# Editing a minibinder against a Chitinophaga lipocalin-like protein

A glutamine on one of the target's strands anchored the starting model, hydrogen bonding to the backbone of the binder's first helix. The target was a lipocalin-like domain-containing protein from Chitinophaga, and the binder had 73 residues. All structures, and all gains, losses and neutral effects, were estimated by computation rather than measured.

Target sequence: MKITKLLAGALCLALFATACKKEDQGTLGPIAGQWKATYQVTTATFQGQIIRDTTNILVEGDYVAFRESDTVYVVDHGQAAEVNFYRINGRSIVISPNPSCTGAGSDDFRIDYIHAGEMSFSEPQIIVVHGVTTRATVATIFKK

Starting binder: MLRRVEDSEGYSRYNAKFFKIRYASQIERLLNDPDVTEIRTSQGTIRLVREDGKLYIVFTDKDGNVLMKEEIQ

Predicted structure:
């Protein structure tokens, strides 16, 4: 309870306390364009402490391209992958091979922000470490 | 050589390219930290599997179907 409350409180206060008037929760910058996945920030609670770890995930030449037609694709080693679809609803984005953005292949993310040159999507993940189930939040930072 | 497993509407049951981005840091942990044994997702479990001297990332759904098996190297 206390650890979960602290983690949620710290993240919620950081996101909400300054955001309510300043950020306009109903407005995100445009997602369209080519974005490089640069690093991920994993935030977890382990033994009562908040741990934050950053992993460089940049692969030179790779990017994610979001189009204004609600389509998105990944360029991986110079080869475009199959086209997927996306739908934004508030601060949530779904990316899916299904044009209705439903079904088992769909990925859900929280949109932390979209700025002109940087955006962040986050999600909960579960990692088993030393035989212990650890809940984490992973944010992926994209840059143009 | 990813195998595509399709749902009842003929669409992939997982997003292979976003999978690599989505789980990039956790796959790195699986590779570099022997105490990290699996990553659990809403669609299944990611494990590192060694077979015949080769190392694979294997994604298995809740019913035991292998959705992805990709050799690392």
């Amino acid at each position: 309870m206390k650890i979960t409350k602290l983690l949620a409180g710290a993240l919620c206060l950081a996101l909400f306390a300054t955001a309510c008037k300043k950020e306009d929760q109903g407005t995100l910058g445009p997602i369209a364009g080519q974005w490089k996945a640069t690093y991920q920030v994993t935030t977890a609670t382990f033994q009562g402490q908040i741990i934050r770890d950053t992993t460089n995930i940049l692969v030179e030449g790779d990017y994610v391209a979001f189009r204004e037609s609600d389509t998105v694709y990944v360029v991986d080693h110079g080869q475009a992958a199959e086209v997927n679809f996306y739908r934004i609803n508030g601060r949530s984005i779904v990316i899916s091979p299904n044009p209705s953005c439903t079904g088992a292949g769909s990925d859900d993310f929280r949109i932390d922000y979209i700025h002109a040159g940087e955006m962040s999507f986050s999600e909960p993940q579960i990692i088993v470490v030393h035989g212990v189930t650890t809940r984490a939040t992973v944010a992926t930072i994209f840059k143009k | 050589m990813l195998r595509r497993v399709e749902d009842s509407e003929g669409y992939s049951r997982y997003n292979a390219k976003f999978f690599k981005i989505r789980y990039a840091s956790q796959i790195e942990r699986l590779l570099n930290d022997p105490d990290v044994t699996e990553i659990r997702t809403s669609q299944g479990t990611i494990r590192l599997v060694r077979e015949d001297g080769k190392l694979y990332i294997v994604f298995t759904d809740k019913d035991g179907n292998v959705l992805m098996k990709e050799e690392i190297q």

That glutamine was target Gln40. Nearby, the binder's second strand paired with target Ile126 and Val128. Each round edited the baseline, the best design so far, and was compared with it.

## Round 1: Asn15 to Tyr, Gln26 to Glu

Binder loop residue Asn15 hydrogen bonded to target Asn84, while helix residue Gln26 bonded to target Thr42 and touched Ile127. Predicted affinity was far lower. No reliable pose emerged, leaving the cause unresolved.

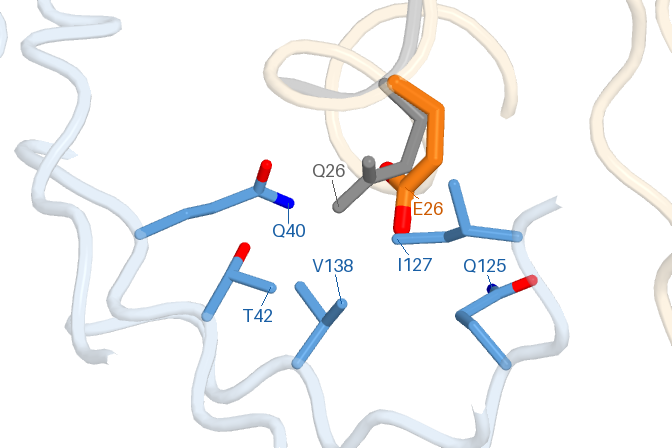
Gln26 to Glu near target Thr42 and Ile127, with the old side chain gray, the new orange and target residues blue. The close-ups each come from a single predicted structure, whose polar contacts are dashed; some don't hold up in repeat predictions, and the text doesn't count them.

## Round 2: Tyr11 to Thr, Ile39 to Met

Binder Tyr11, in a loop, lay against target Asn98 and Pro99, and strand residue Ile39 against target Ile127. The variant ranked lower. Thr11 made no stable contact and Met39 only grazed target Val128. The binder shifted, bringing its Glu70 near target Asp76, a possible source of repulsion.

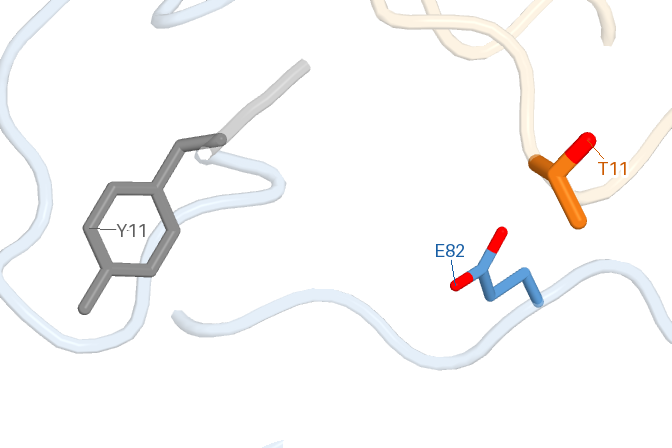
Tyr11 to Thr with target Glu82, the old binder overlaid on the new pose.

## Round 3: Thr37 to Ala, Glu38 to Tyr

Both binder strand residues formed backbone hydrogen bonds with target Val128. Predicted binding was reduced. Tyr38 still touched Val128, but both bonds disappeared, suggesting weaker strand pairing.

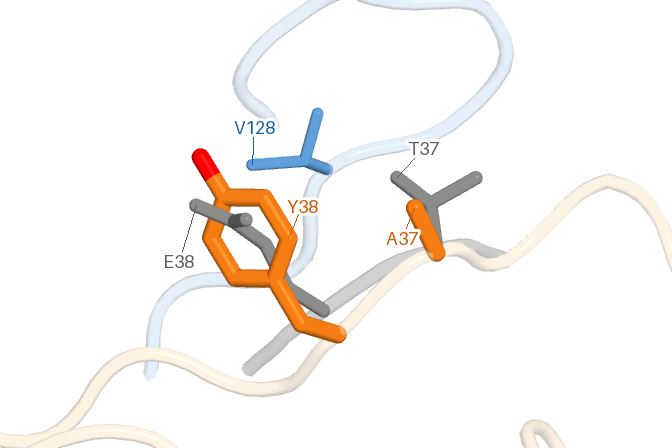
Thr37 to Ala and Glu38 to Tyr beside target Val128.

## Round 4: Arg13 to Met, Ser25 to His

Binder loop residue Arg13 touched target Ala104 and paired with the Gly105 backbone. Helix residue Ser25 bonded to target Gln40 and touched Thr55. These edits were predicted to be highly damaging, and no dependable pose was found. Histidine may have crowded the serine's site, though neither edit was tested alone.

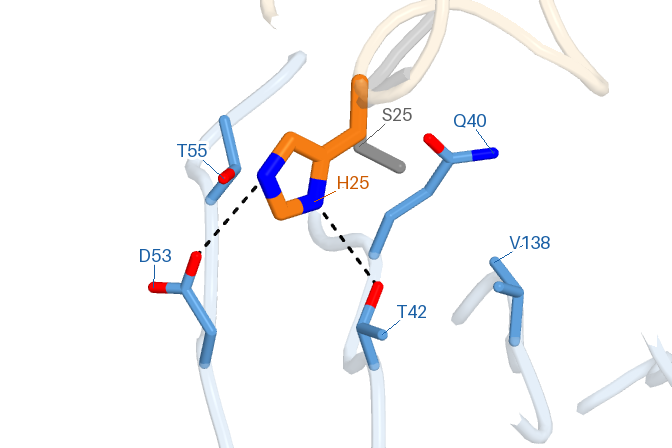
Ser25 to His near target Gln40 and Thr55.

## Round 5: Asp35 to Glu

Binder loop residue Asp35 held target His130 through backbone and side-chain hydrogen bonds. The edit was predicted to be tolerated, and the baseline stayed. The longer glutamate only brushed His130, suggesting those bonds were dispensable.

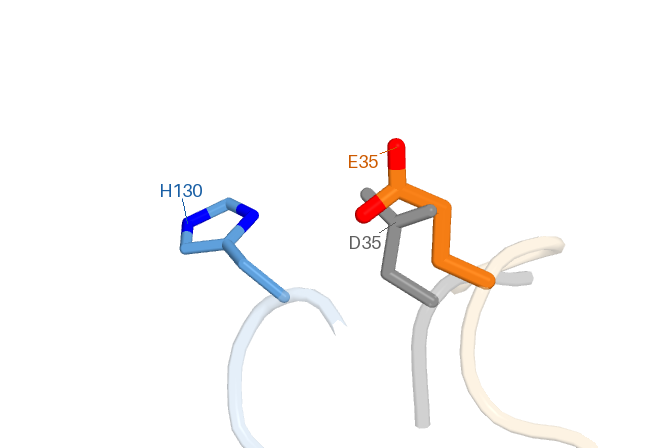
Asp35 to Glu beside target His130.

## Round 6: Tyr23 to Arg, Asp35 to Asn

Binder Tyr23, on the helix, rested on target Gln125, and Asp35 bonded to target His130. The pair ranked far lower. Asn35 still bonded to His130, but Arg23 found no lasting partner and the pose moved. Losing the aromatic ring may have contributed.

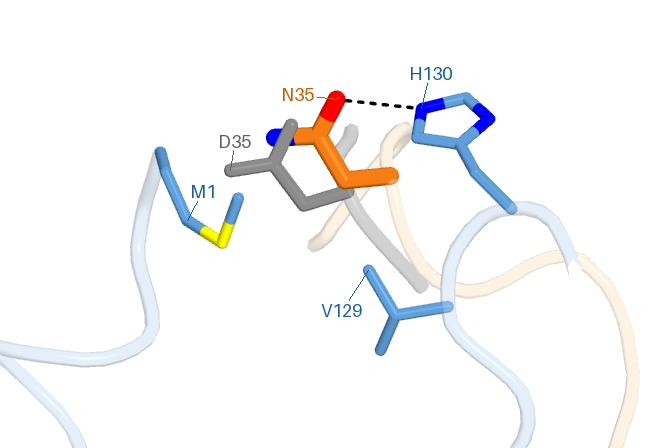
Asp35 to Asn near target Val129 and His130.

## Round 7: Tyr11 to Ala, Ser25 to Asp

Binder Tyr11 touched target Asn98 and Pro99, and Ser25 bonded to target Gln40. Predicted binding fell sharply. Ala11 lost contact, while Asp25 kept the backbone bond to Gln40 and added bonds to target Thr42 and Thr55. The cost of partly burying a charge may have outweighed them.

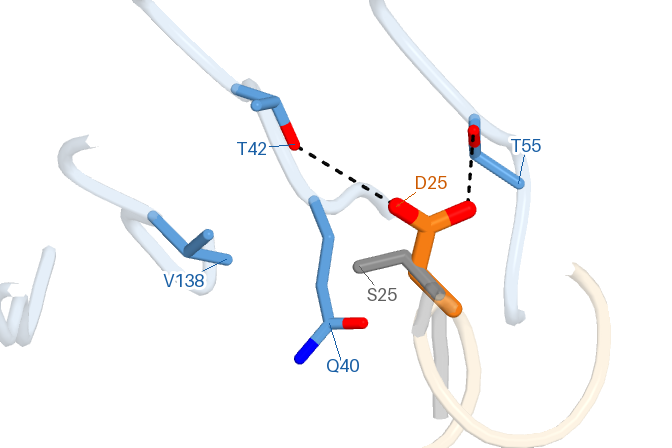
Ser25 to Asp among target Gln40, Thr42 and Thr55.

## Round 8: Arg29 to Ser, Asp35 to Ile

Binder helix residue Arg29 formed a salt bridge with target Asp53 and bonded to Thr42, while Asp35 held target His130. The edits were predicted to diminish binding severely. The pose was uncertain, but neither replacement could supply a charged partner.

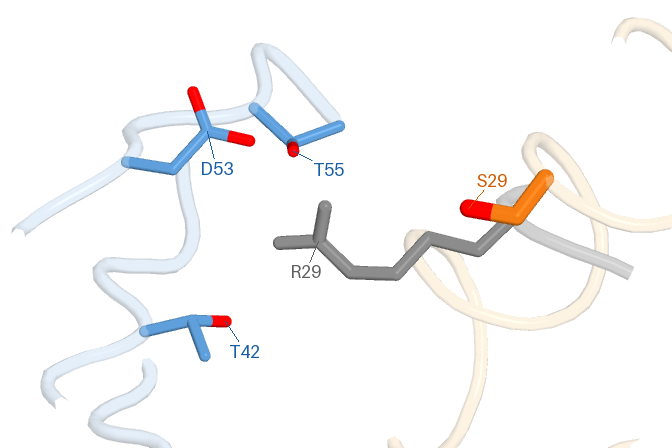
Arg29 to Ser near target Thr42 and Asp53.

## Round 9: Glu28 to Asp

Binder Glu28, on the helix, scarcely reached target Thr55. Predicted binding was essentially unchanged, so the edit was not kept. Asp28 settled against Thr55 with the same charge, a conservative change at a seemingly peripheral position.

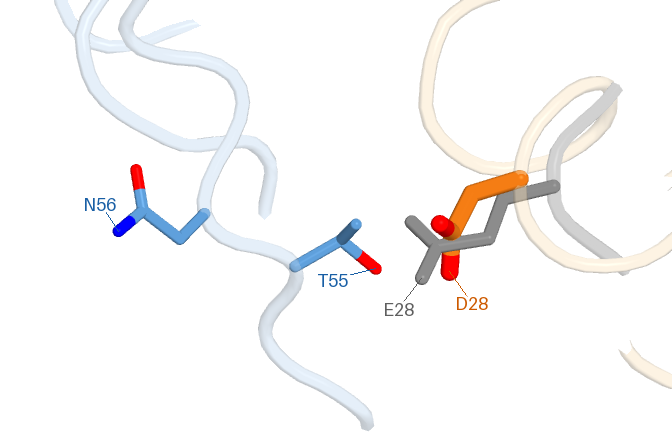
Glu28 to Asp beside target Thr55 and Asn56.

## Round 10: Arg22 to Tyr

Binder helix residue Arg22 formed salt bridges with target Asp107 and Glu123, touched Phe109, and bonded through its backbone to Gln40 and Gln125. The edit was predicted to boost binding and entered the baseline. Tyr22 kept the Gln40 bond and lay against Asp107 and Phe109, while binder Tyr23 gained a hydrogen bond to target Glu123. An aromatic ring probably suited this partly hydrophobic patch better than a charge.

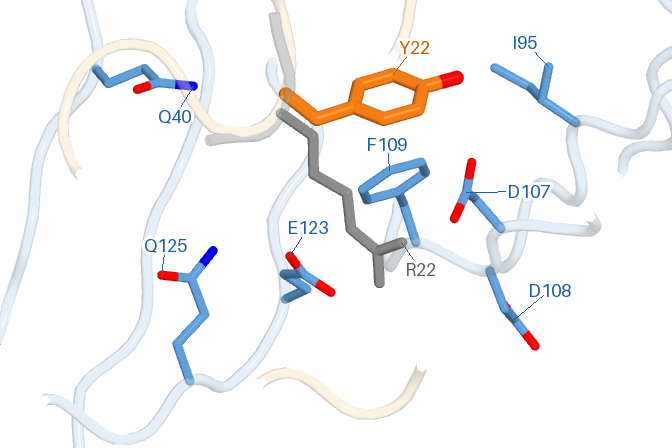
Arg22 to Tyr among target Asp107, Phe109 and Glu123.

## Round 11: Tyr23 to Glu, Val36 to Ala

Binder Tyr23 now bonded to target Glu123 and touched Gln125, while loop residue Val36 skimmed target Ile127 through Val129. Predicted affinity was much lower, with no trustworthy pose. Repulsion between binder Glu23 and target Glu123 was one plausible cause.

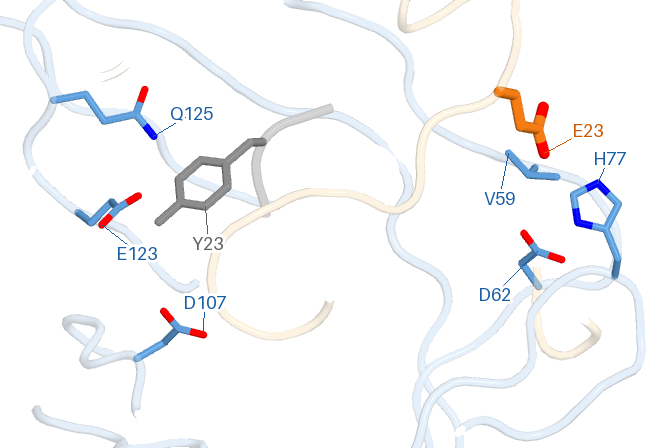
Tyr23 to Glu near target Glu123 and Gln125, overlaid on the earlier design's pose.

## Round 12: Tyr14 to Asp, Ile21 to Leu

Binder loop residue Tyr14 touched target Gly105 and bonded to Asp107. Helix residue Ile21 contacted target Val74 and Phe142, its backbone bonding to Gln40. The combination was predicted to be damaging. Leu21 kept that bond but packed against target Ala37 instead, and Asp14 approached target Glu82. Either altered packing or repulsion could have been responsible.

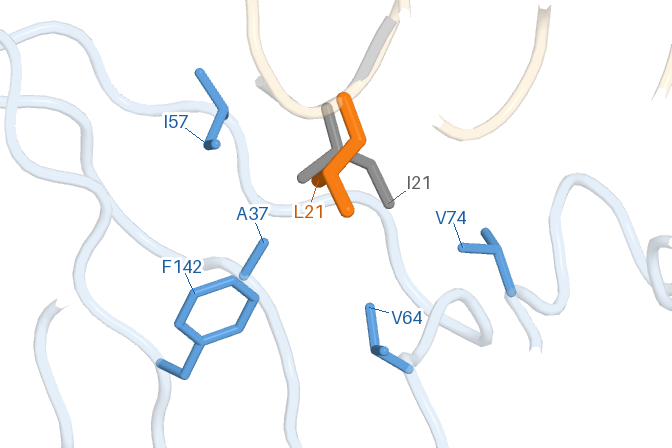
Ile21 to Leu near target Ala37, Val74 and Phe142.

## Round 13: Asn15 to Gln

Binder Asn15 by now only grazed target Ala81, Glu82 and Asn84. The variant ranked lower. Gln15 bonded to the target Gly105 backbone, but binder Ile21 left target Val74, so the new bond may have come at the expense of helix packing.

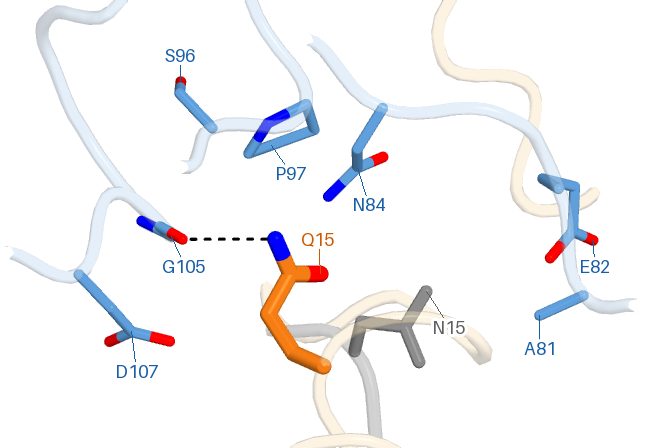
Asn15 to Gln near target Asn84 and Gly105.

## Round 14: Glu38 to Trp

Binder Glu38 touched target Val128 and paired with its backbone. Predicted binding was greatly reduced. Trp38 preserved both interactions, although binder Arg40 lost Val128 and Tyr23 lost target Gln125. These modest changes did not explain so large a drop.

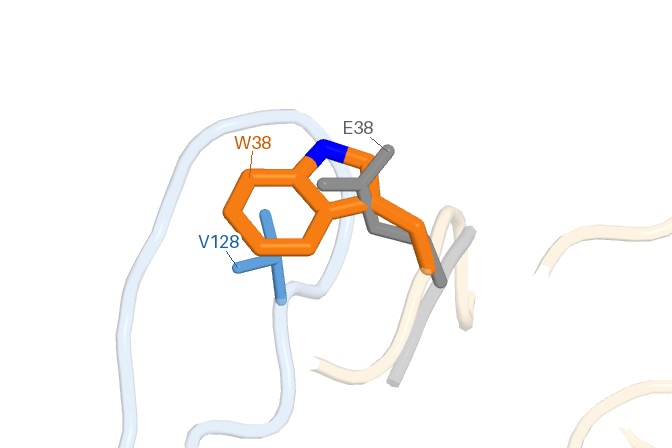
Glu38 to Trp beside target Val128.

## Round 15: Phe18 to Ala, Ser42 to Pro

Binder helix residue Phe18 lay against target Val72, Tyr73, Val74, Asn84 and Ile95, while loop residue Ser42 hardly met target Glu123. The pair was predicted to be advantageous and was carried forward. Ala18 only brushed Val74, and Pro42 packed against target Glu123 and Pro124. Proline may have stiffened the loop, or alanine relieved crowding, but their effects could not be separated.

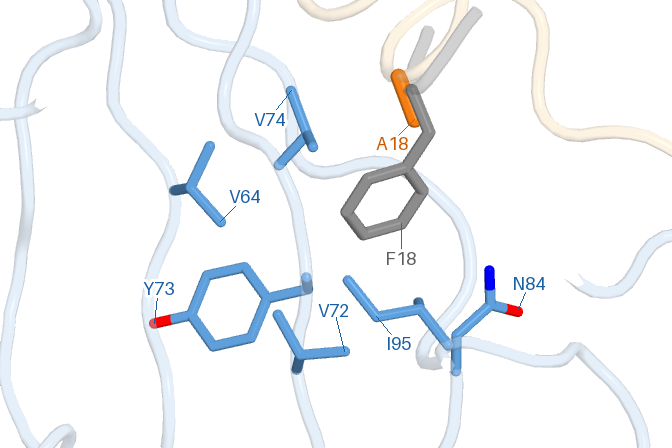
Phe18 to Ala near target Val72, Val74 and Ile95.

## Round 16: Val36 to Ile, Gln43 to Phe

Binder loop residues Val36 and Gln43 touched target Ile127 and Asp107, respectively. Predicted affinity was lower. Ile36 kept its contact, and Phe43 spread across target Asp107, Asp108 and Phe109. The ring may have displaced binder Tyr14, which lost its bond to Asp107.

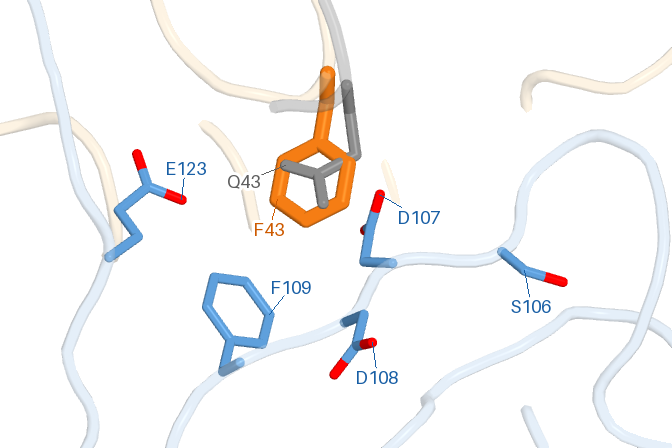
Gln43 to Phe near target Asp107, Asp108 and Phe109.

## The best design

The round 15 design, carrying Phe18 to Ala, Arg22 to Tyr and Ser42 to Pro, ranked far above the start and had a confidently predicted interface.

Final binder: MLRRVEDSEGYSRYNAKAFKIYYASQIERLLNDPDVTEIRTPQGTIRLVREDGKLYIVFTDKDGNVLMKEEIQ

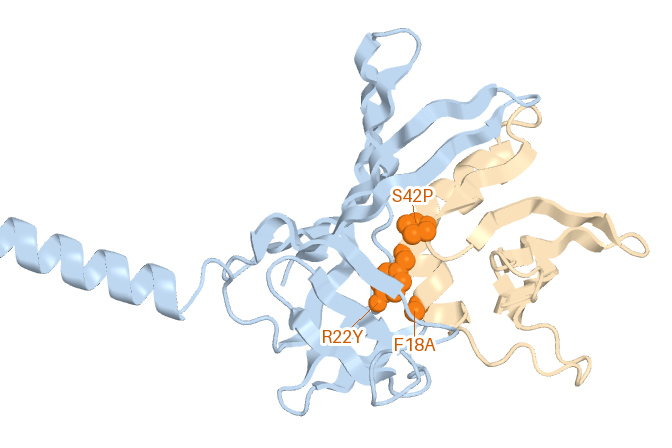
The whole final complex, target pale blue and binder pale orange, with changed side chains as orange spheres.

## What the target wants

The predictions favored a helix whose backbone bonded to target Gln40 from binder positions 21, 22 and 25, beside a strand paired with target Ile126 and Val128. The clearest side-chain preference was tyrosine over arginine at binder position 22, against target Phe109. Alanine at 18 and proline at 42 were favored together.

The best model also retained binder Tyr14 and Tyr23 as hydrogen-bond partners for target Asp107 and Glu123, hydrophobic Ile21 on target Val74, and small, polar Ser25 at target Gln40. Binder Lys17 and Lys20 countered target Asp76, and binder Arg29 countered target Asp53. These positions were edited only in pairs or not at all, so their individual importance remained uncertain.

Single edits argued against tryptophan at binder position 38 and glutamine at 15. Paired edits cautioned against charge at 14, 23 or 25, bulk at 25, and aromatic rings at 38 or 43. Conservative acidic swaps at 28 and 35 were predicted to be tolerated, and new contacts alone were a poor guide to predicted binding.